Reading a minibinder's interface with phosphinothricin N-acetyltransferase

The surface covered here is the opening strand of bacterial phosphinothricin N-acetyltransferase and the helical face beside it. A 69-residue minibinder lays its third strand along that target strand and rests its sheet against the helix. All structures and binding effects below are computational predictions, with no experimental measurement behind them.

Target sequence: MSLILRPASAADASAIARIYAHAVLHGTATFETLPPSEDEMRGRLAELQAAGLPWLAAEGPDGLLGYAYAGLYRMRAAYRSTLETSIYVAPEAQGRGVGGALLEALIAACARLDARQLVAVIAHPGSEASVALHARFGFVQAGRLTAVGFKHGRWLDTLLMQRDLGQGATSEPTRI

Starting binder: MKKTRKELIKELREYGYIVRKVKRDGRPPMWFFWKADASSLGYHVLIDPTDETIIEFLEEQIEEYKANN

Predicted structure:
Amino acid sequence: MSLILRPASAADASAIARIYAHAVLHGTATFETLPPSEDEMRGRLAELQAAGLPWLAAEGPDGLLGYAYAGLYRMRAAYRSTLETSIYVAPEAQGRGVGGALLEALIAACARLDARQLVAVIAHPGSEASVALHARFGFVQAGRLTAVGFKHGRWLDTLLMQRDLGQGATSEPTRI
Amino acid sequence: MKKTRKELIKELREYGYIVRKVKRDGRPPMWFFWKADASSLGYHVLIDPTDETIIEFLEEQIEEYKANN
């Protein structure tokens, strides 16, 4: 399979909203329960990029296959060197390595920003593929929060997975 | 007359491309191709390629570079 990984633009907002709506309505990868509009997703994209943070698109021959982005893990200033990663793959493109291509490129983008920790927050149960993917890219399980979400008529946990990036904790950060 | 994969990769790198191979347990590697230019914003990615597919892709990139430079 051939694809292009590139920064997302406002023109991608329709495809991003469609991919995200499927995850919202039919999965547990997000704890949102109502799909955001195209305009809402365009706004989220613009805000993230205005903050200098990466939002990547995976473009196939017939359209967008998926996207990934990194945002601040938490808003308080001491967290600025820690980013939270998010990956969404279109249903028709799942199981074909698109998530791995996105995660590889996203890790590289975060490294260029001198991020020092990456965190993935993964719903459990039902996300074994995401856990396996993150593990292949050097994430390790850092914790489990029990029954913190409710969706599809059941309580859901989150698994926290984490990896070092760049110099990690061995030097002072440049992202203060 | 045909260049090997190794020779084609070397030529692309001379043109300023970054060629990175990402290993995958029990699967063919993913191949990432990217211009090192600071204005370049895109990776080209081959997932589960055959040697023939990689060689064809490398030849196409070289031809495109030569056509534009």

Each mutant is compared with the parent sequence, meaning the best design so far. Swaps always refer to binder positions.

1. Problem: Should I prioritize R20F when choosing which binders to make? Solution: There is no particular reason to; predicted binding is about unchanged. Arg20, on the binder's first strand, forms a salt bridge with target Glu104, whereas Phe only grazes that residue. Binder Tyr43 also loses its packing against target Leu5. The salt bridge appears dispensable, and the parent stays.

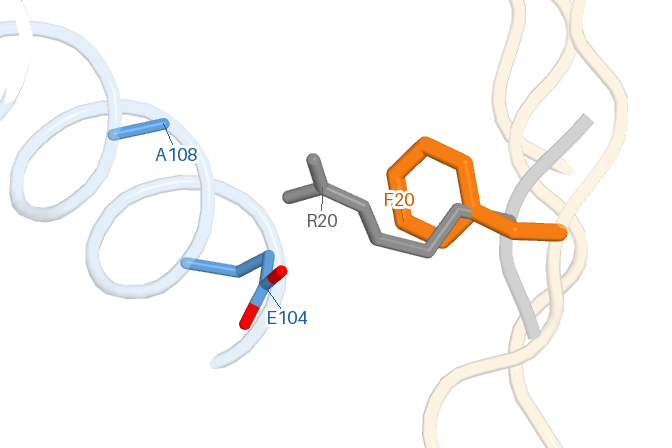
R20F near target Glu104 and Ala108, with the old side chain gray, the new one orange and target residues blue. Only one of the repeated predictions is pictured each time, with dashes for its possible hydrogen bonds; the text goes by what most predictions agree on, which may be fewer bonds.

2. Problem: If we make L41A, do we lose affinity? Solution: No, predicted affinity is kept. Binder Leu41 sits in a loop against target Pro7, and the smaller Ala still reaches it, so leucine's bulk seems unnecessary. Elsewhere, binder Arg27 comes close to the like-charged target Arg136. The swap is not adopted.

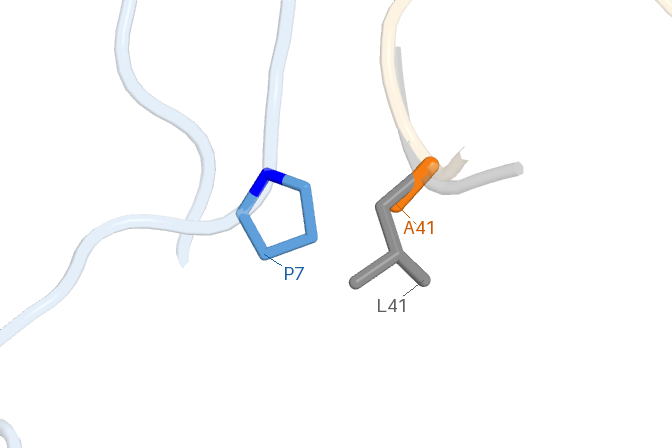
L41A beside target Pro7.

3. Problem: Is I47L a favourable change for binding the target? Solution: No, it is predicted to be unfavourable. Ile47, on the binder's third strand, makes a backbone hydrogen bond with target Met1 and packs against target Met1 and Gly97. The Leu mutant cannot be placed reliably. Leu is just as large and greasy, so shape may matter: Ile branches next to the backbone, which suits a strand. Ile stays.

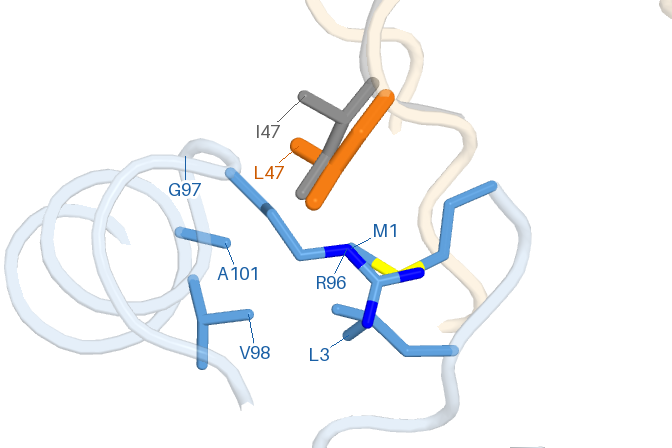
I47L with target Met1, Leu3 and Gly97.

4. Problem: Should I prioritize L41T+Y43W+V45P+L46I? Solution: No, deprioritize it; predicted binding falls sharply. In the parent, Leu41 touches target Pro7, Tyr43 and Val45 pair backbones with target Leu5 and Leu3, and Leu46 rests on target Ser2. Tyr43 also hydrogen-bonds to target Arg112. The mutant has no dependable pose. Proline lacks the backbone NH used in strand pairing and is a natural suspect, but the four swaps cannot be separated. All are dropped.

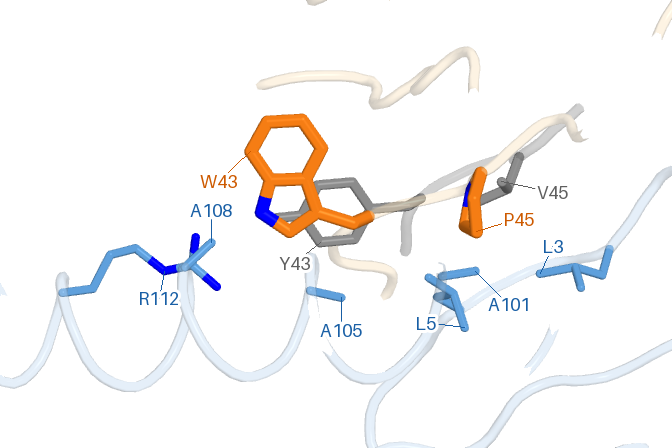
V45P and Y43W, placed on the parent's pose, with target Leu3, Leu5 and Arg112.

5. Problem: If we make M30H, do we lose affinity? Solution: Yes, predicted affinity falls steeply. Met30, on the binder's second strand, lies against Gly100 and Ala101 of the target helix. With His, the binding arrangement becomes uncertain. A flexible, nonpolar chain probably settles onto these tiny residues better than a rigid, polar ring can. Met is retained.

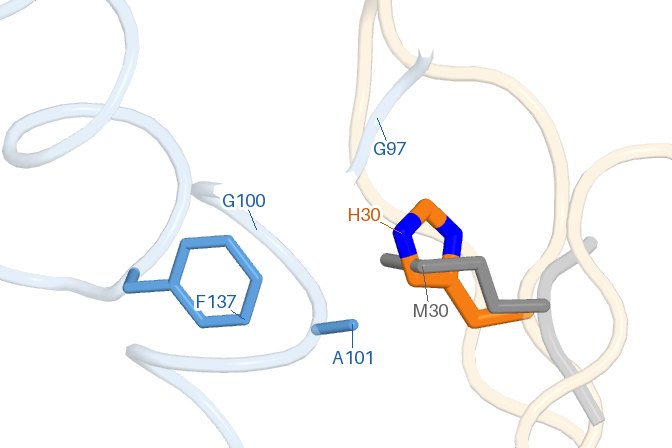
M30H, placed on the parent's pose, with target Gly100 and Ala101.

6. Problem: Could you say whether V45Q favours binding? Solution: It is strongly unfavourable in the prediction. Val45, in the middle of the binder's pairing strand, bonds to the backbone of target Leu3 and packs against target Leu3 and Leu5. No trustworthy pose emerges with Gln. Its longer, polar side chain is probably a poor fit among those leucines, and the parent stands.

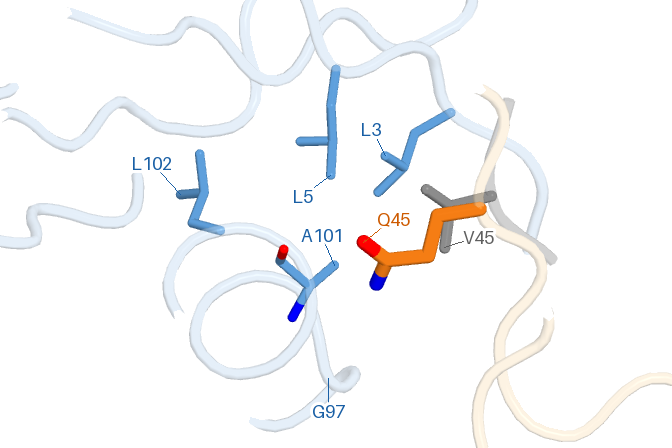
V45Q, placed on the parent's pose, with target Leu3 and Leu5.

7. Problem: Does R27D deserve priority among the binders to make? Solution: Yes; predicted binding rises. Arg27, in a binder loop, has no lasting target contact, while Asp packs against target Arg136 and forms a salt bridge with it. Binder Arg24 gains a salt bridge to target Glu104 and packing on target Phe137, although binder Phe32 leaves target Ala101. Removing a positive charge near Arg136 plausibly lets the loop settle. This mutant becomes the parent sequence.

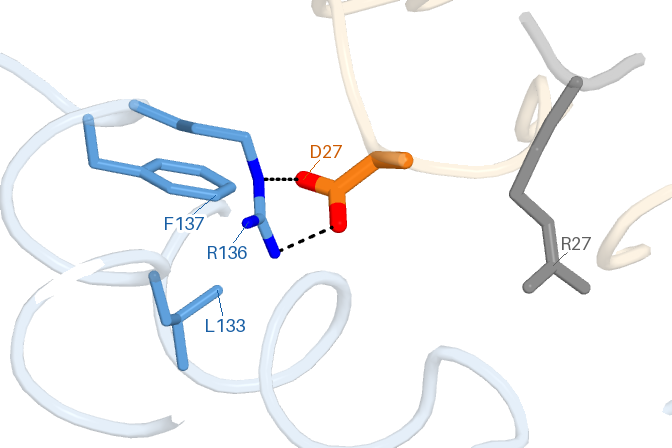
R27D, with the old binder laid onto the new pose, near target Leu133, Arg136 and Phe137.

8. Problem: Does V22N cost us affinity? Solution: Yes, predicted affinity falls. Val22, on the binder's first strand, packs against target Glu104. Asn keeps that contact and adds a hydrogen bond to it, so the contacts alone do not explain the loss. Asn may suit the strand less well, or pay more for shedding water than the bond returns. Val stays.

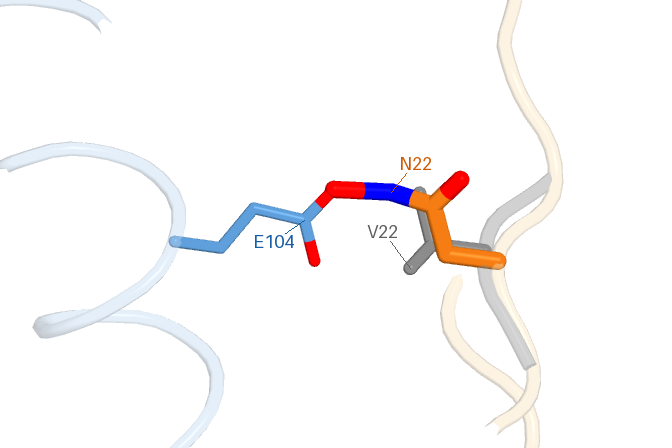
V22N beside target Glu104.

9. Problem: Is R24I+W34Y+V45L+I47Y a favourable change? Solution: No, it is predicted to be very unfavourable. The swaps replace Arg24, which engages target Glu104 and Phe137, and Trp34, which has no steady target contact. They also enlarge Val45 and Ile47, which pair with target Leu3 and Met1. The mutant's placement is unresolved. Crowding along the paired strand is plausible, but no single swap can be blamed, and none is kept.

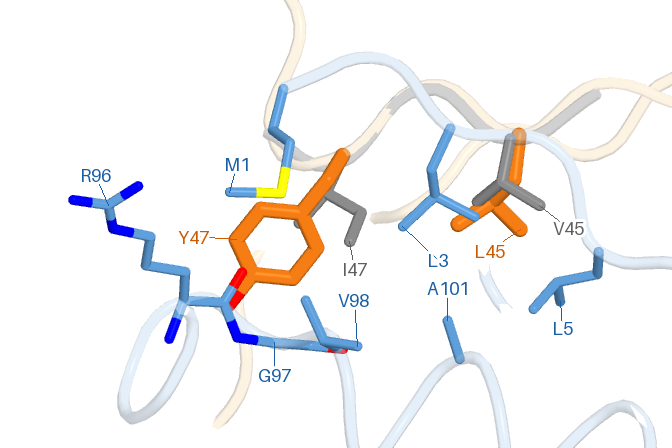
I47Y and V45L, placed on the parent's pose, with target Met1, Leu3 and Leu5.

10. Problem: Should L46N move up the queue? Solution: No; predicted binding drops a long way. Binder Leu46 packs against target Ser2 and lies between two residues that bond to the target's backbone. The Asn mutant yields no convincing complex. Asn offers less nonpolar surface and is a poorer strand former, either of which could unsettle this stretch. Leu remains.

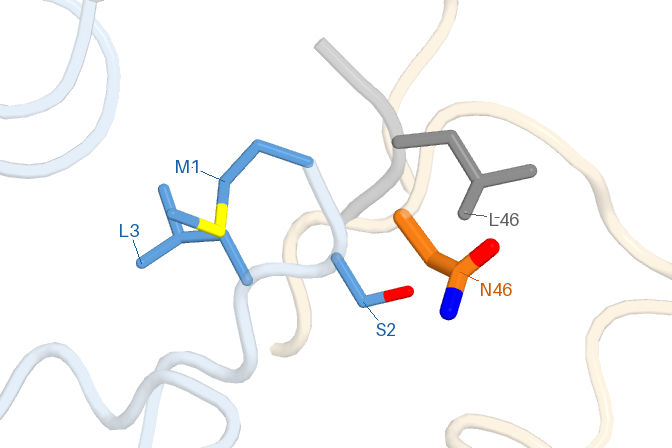
L46N with target Met1, Ser2 and Leu3.

11. Problem: If we make L41Q, do we lose affinity? Solution: No, modelled affinity holds about level. Binder Leu41 packs on target Pro7, while Gln only brushes target Leu5, Arg6 and Pro7. Together with the Ala result, this suggests a tolerant loop position whose Pro7 contact contributes little. The parent is unchanged.

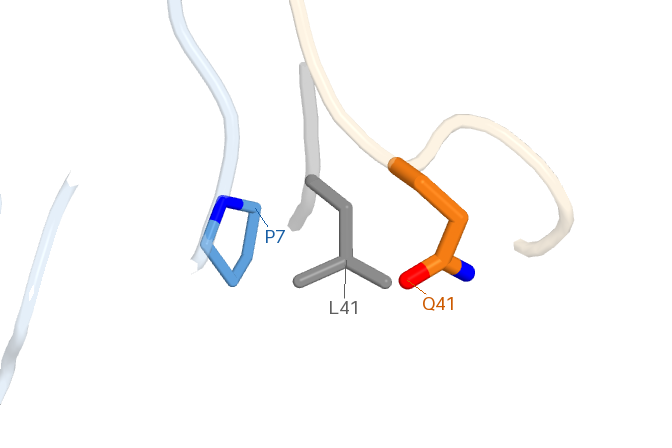
L41Q beside target Pro7.

12. Problem: Would D27I+L41I+T53E+K66E be favourable for binding? Solution: Yes, it is predicted to be favourable. Ile27 gives up the salt bridge to target Arg136 but packs against both that residue and target Phe137, and binder Asp25 gains a hydrogen bond to Arg136 involving the backbone. Ile41 trades packing on target Pro7 for glancing contact with target Ile4, Leu5 and Arg6. Positions 53 and 66, in the binder's second helix, have no steady target contact before or after. The new packing may help, but the credit belongs to the set, and all four swaps enter the parent sequence.

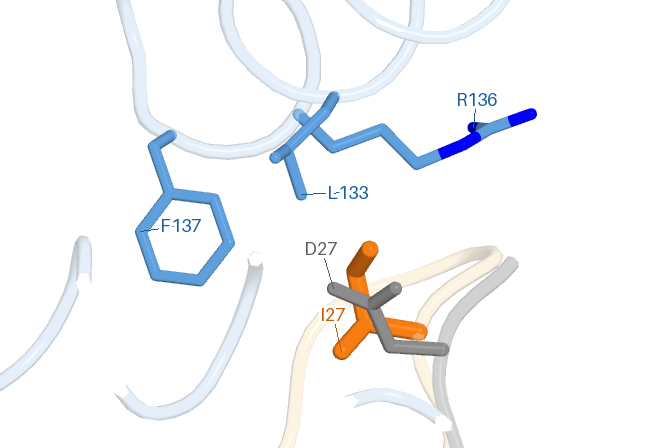
D27I with target Leu133, Arg136 and Phe137.

13. Problem: Should I prioritize I27R? Solution: No, deprioritize it; predicted binding falls greatly. Binder Ile27 packs on target Arg136 and Phe137, while Arg holds neither. Binder Arg24 also loses target Glu104 and Phe137, and binder Asp25 loses its bond to Arg136. Both Asp and Ile engage this patch, so repulsion between the arginines at binder 27 and target 136 is a reasonable explanation. Ile is kept.

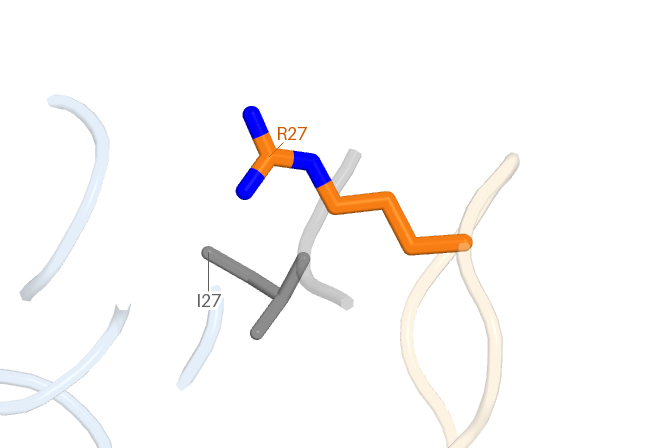
I27R, with the old binder laid onto the new pose and no target residue near enough to draw.

14. Problem: Do we give up affinity with D25E? Solution: No, computed affinity is essentially the same. Asp and Glu at this binder loop position both make the backbone hydrogen bond to target Arg136. The charge is conserved, and the extra length seems to matter little. The parent keeps Asp.

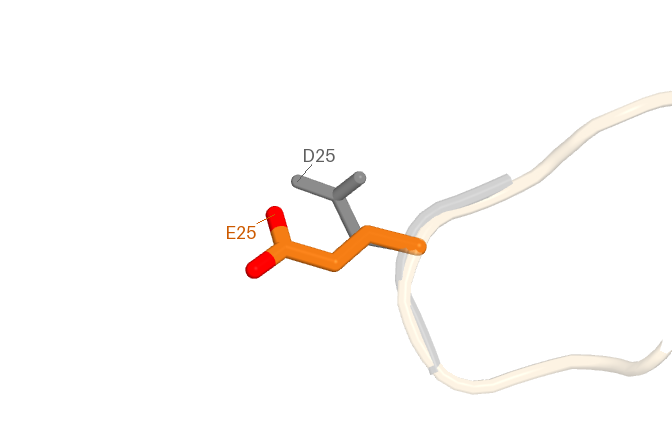
D25E, with no target residue near enough to draw.

15. Problem: Is V45W favourable for binding the target? Solution: No, the prediction is strongly unfavourable. Binder Val45 fits against target Leu3 and Leu5 while pairing with the Leu3 backbone, and the Trp mutant has no reliable pose. Since polar Gln and bulky Trp both fare badly, the site seems to need a side chain that is compact as well as nonpolar. Val stays.

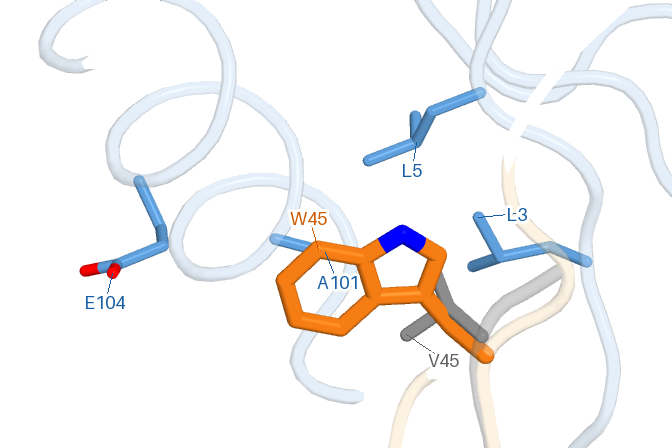
V45W with target Leu3, Leu5, Ala101 and Glu104.

16. Problem: Is G42I worth prioritizing? Solution: Yes; predicted binding rises by a large margin. Gly42, in the loop just before the binder's pairing strand, only skims target Leu5 and Arg6. Ile packs against Arg6, and binder Ile41 now packs against target Arg112, though binder Asp25 loses its bond to target Arg136. Ile probably adds contact surface while stiffening the entry to the strand. This mutant becomes the parent sequence.

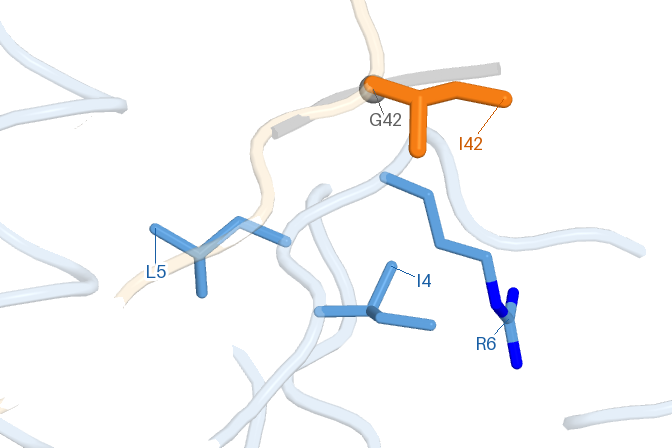
G42I with target Ile4, Leu5 and Arg6.

17. Problem: If we make R24K, do we lose affinity? Solution: No, predicted affinity is roughly kept. Arg24, in the binder loop, bridges to target Glu104 and packs on target Phe137, but also lies near the positive target Arg163. Lys retains only the Phe137 packing. Losing an attraction and a repulsion together may even out, and the swap is not adopted.

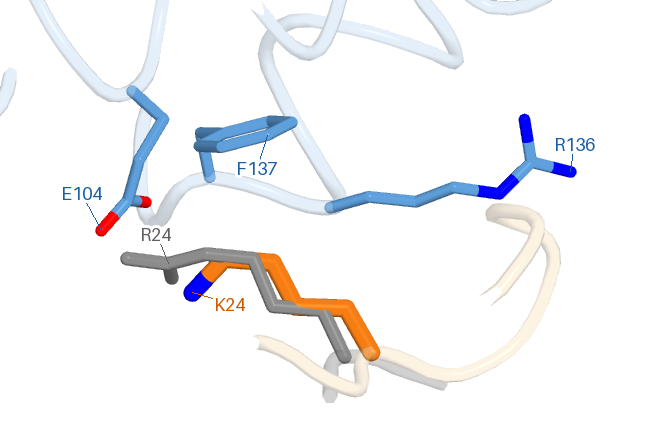
R24K with target Glu104, Arg136 and Phe137.

The best design overall is mutant 16, which carries R27I+L41I+G42I+T53E+K66E relative to the start. It is predicted to bind far better than the starting binder, with a confidently modelled interface.

Final binder: MKKTRKELIKELREYGYIVRKVKRDGIPPMWFFWKADASSIIYHVLIDPTDEEIIEFLEEQIEEYEANN

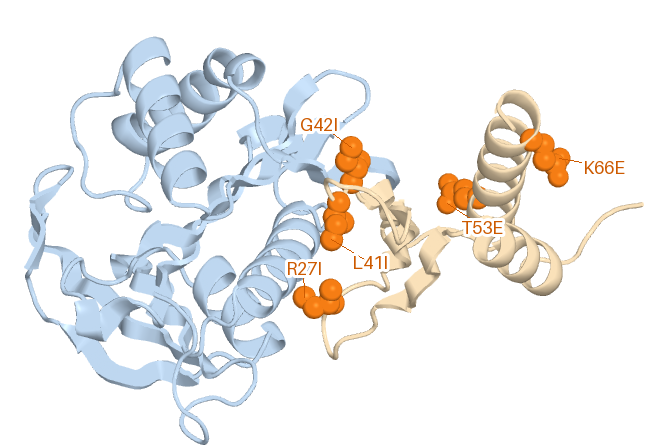
The final complex, with the target pale blue, the binder pale orange and side chains that differ from the start as orange spheres.

The predictions favour a binder that preserves backbone pairing of Tyr43, Val45 and Ile47 with target Leu5, Leu3 and Met1. They prefer compact, nonpolar Val at 45, Ile over Leu at 47, and Leu over Asn at 46. Just ahead of this strand, Ile at 42 against target Arg6 is much preferred to Gly, while position 41 tolerates varied side chains.

Against the target helix, they favour flexible Met30 over Gly100 and Ala101, and Val22 beside Glu104. Near target Arg136 and Phe137, binder position 27 does well with Asp or, as in the final design, Ile. The salt bridges from binder Arg20 and Arg24 to target Glu104 each appear dispensable. The choices to avoid, by these predictions, are Arg at 27, His at 30, Asn at 22 or 46, and polar or bulky residues at 45.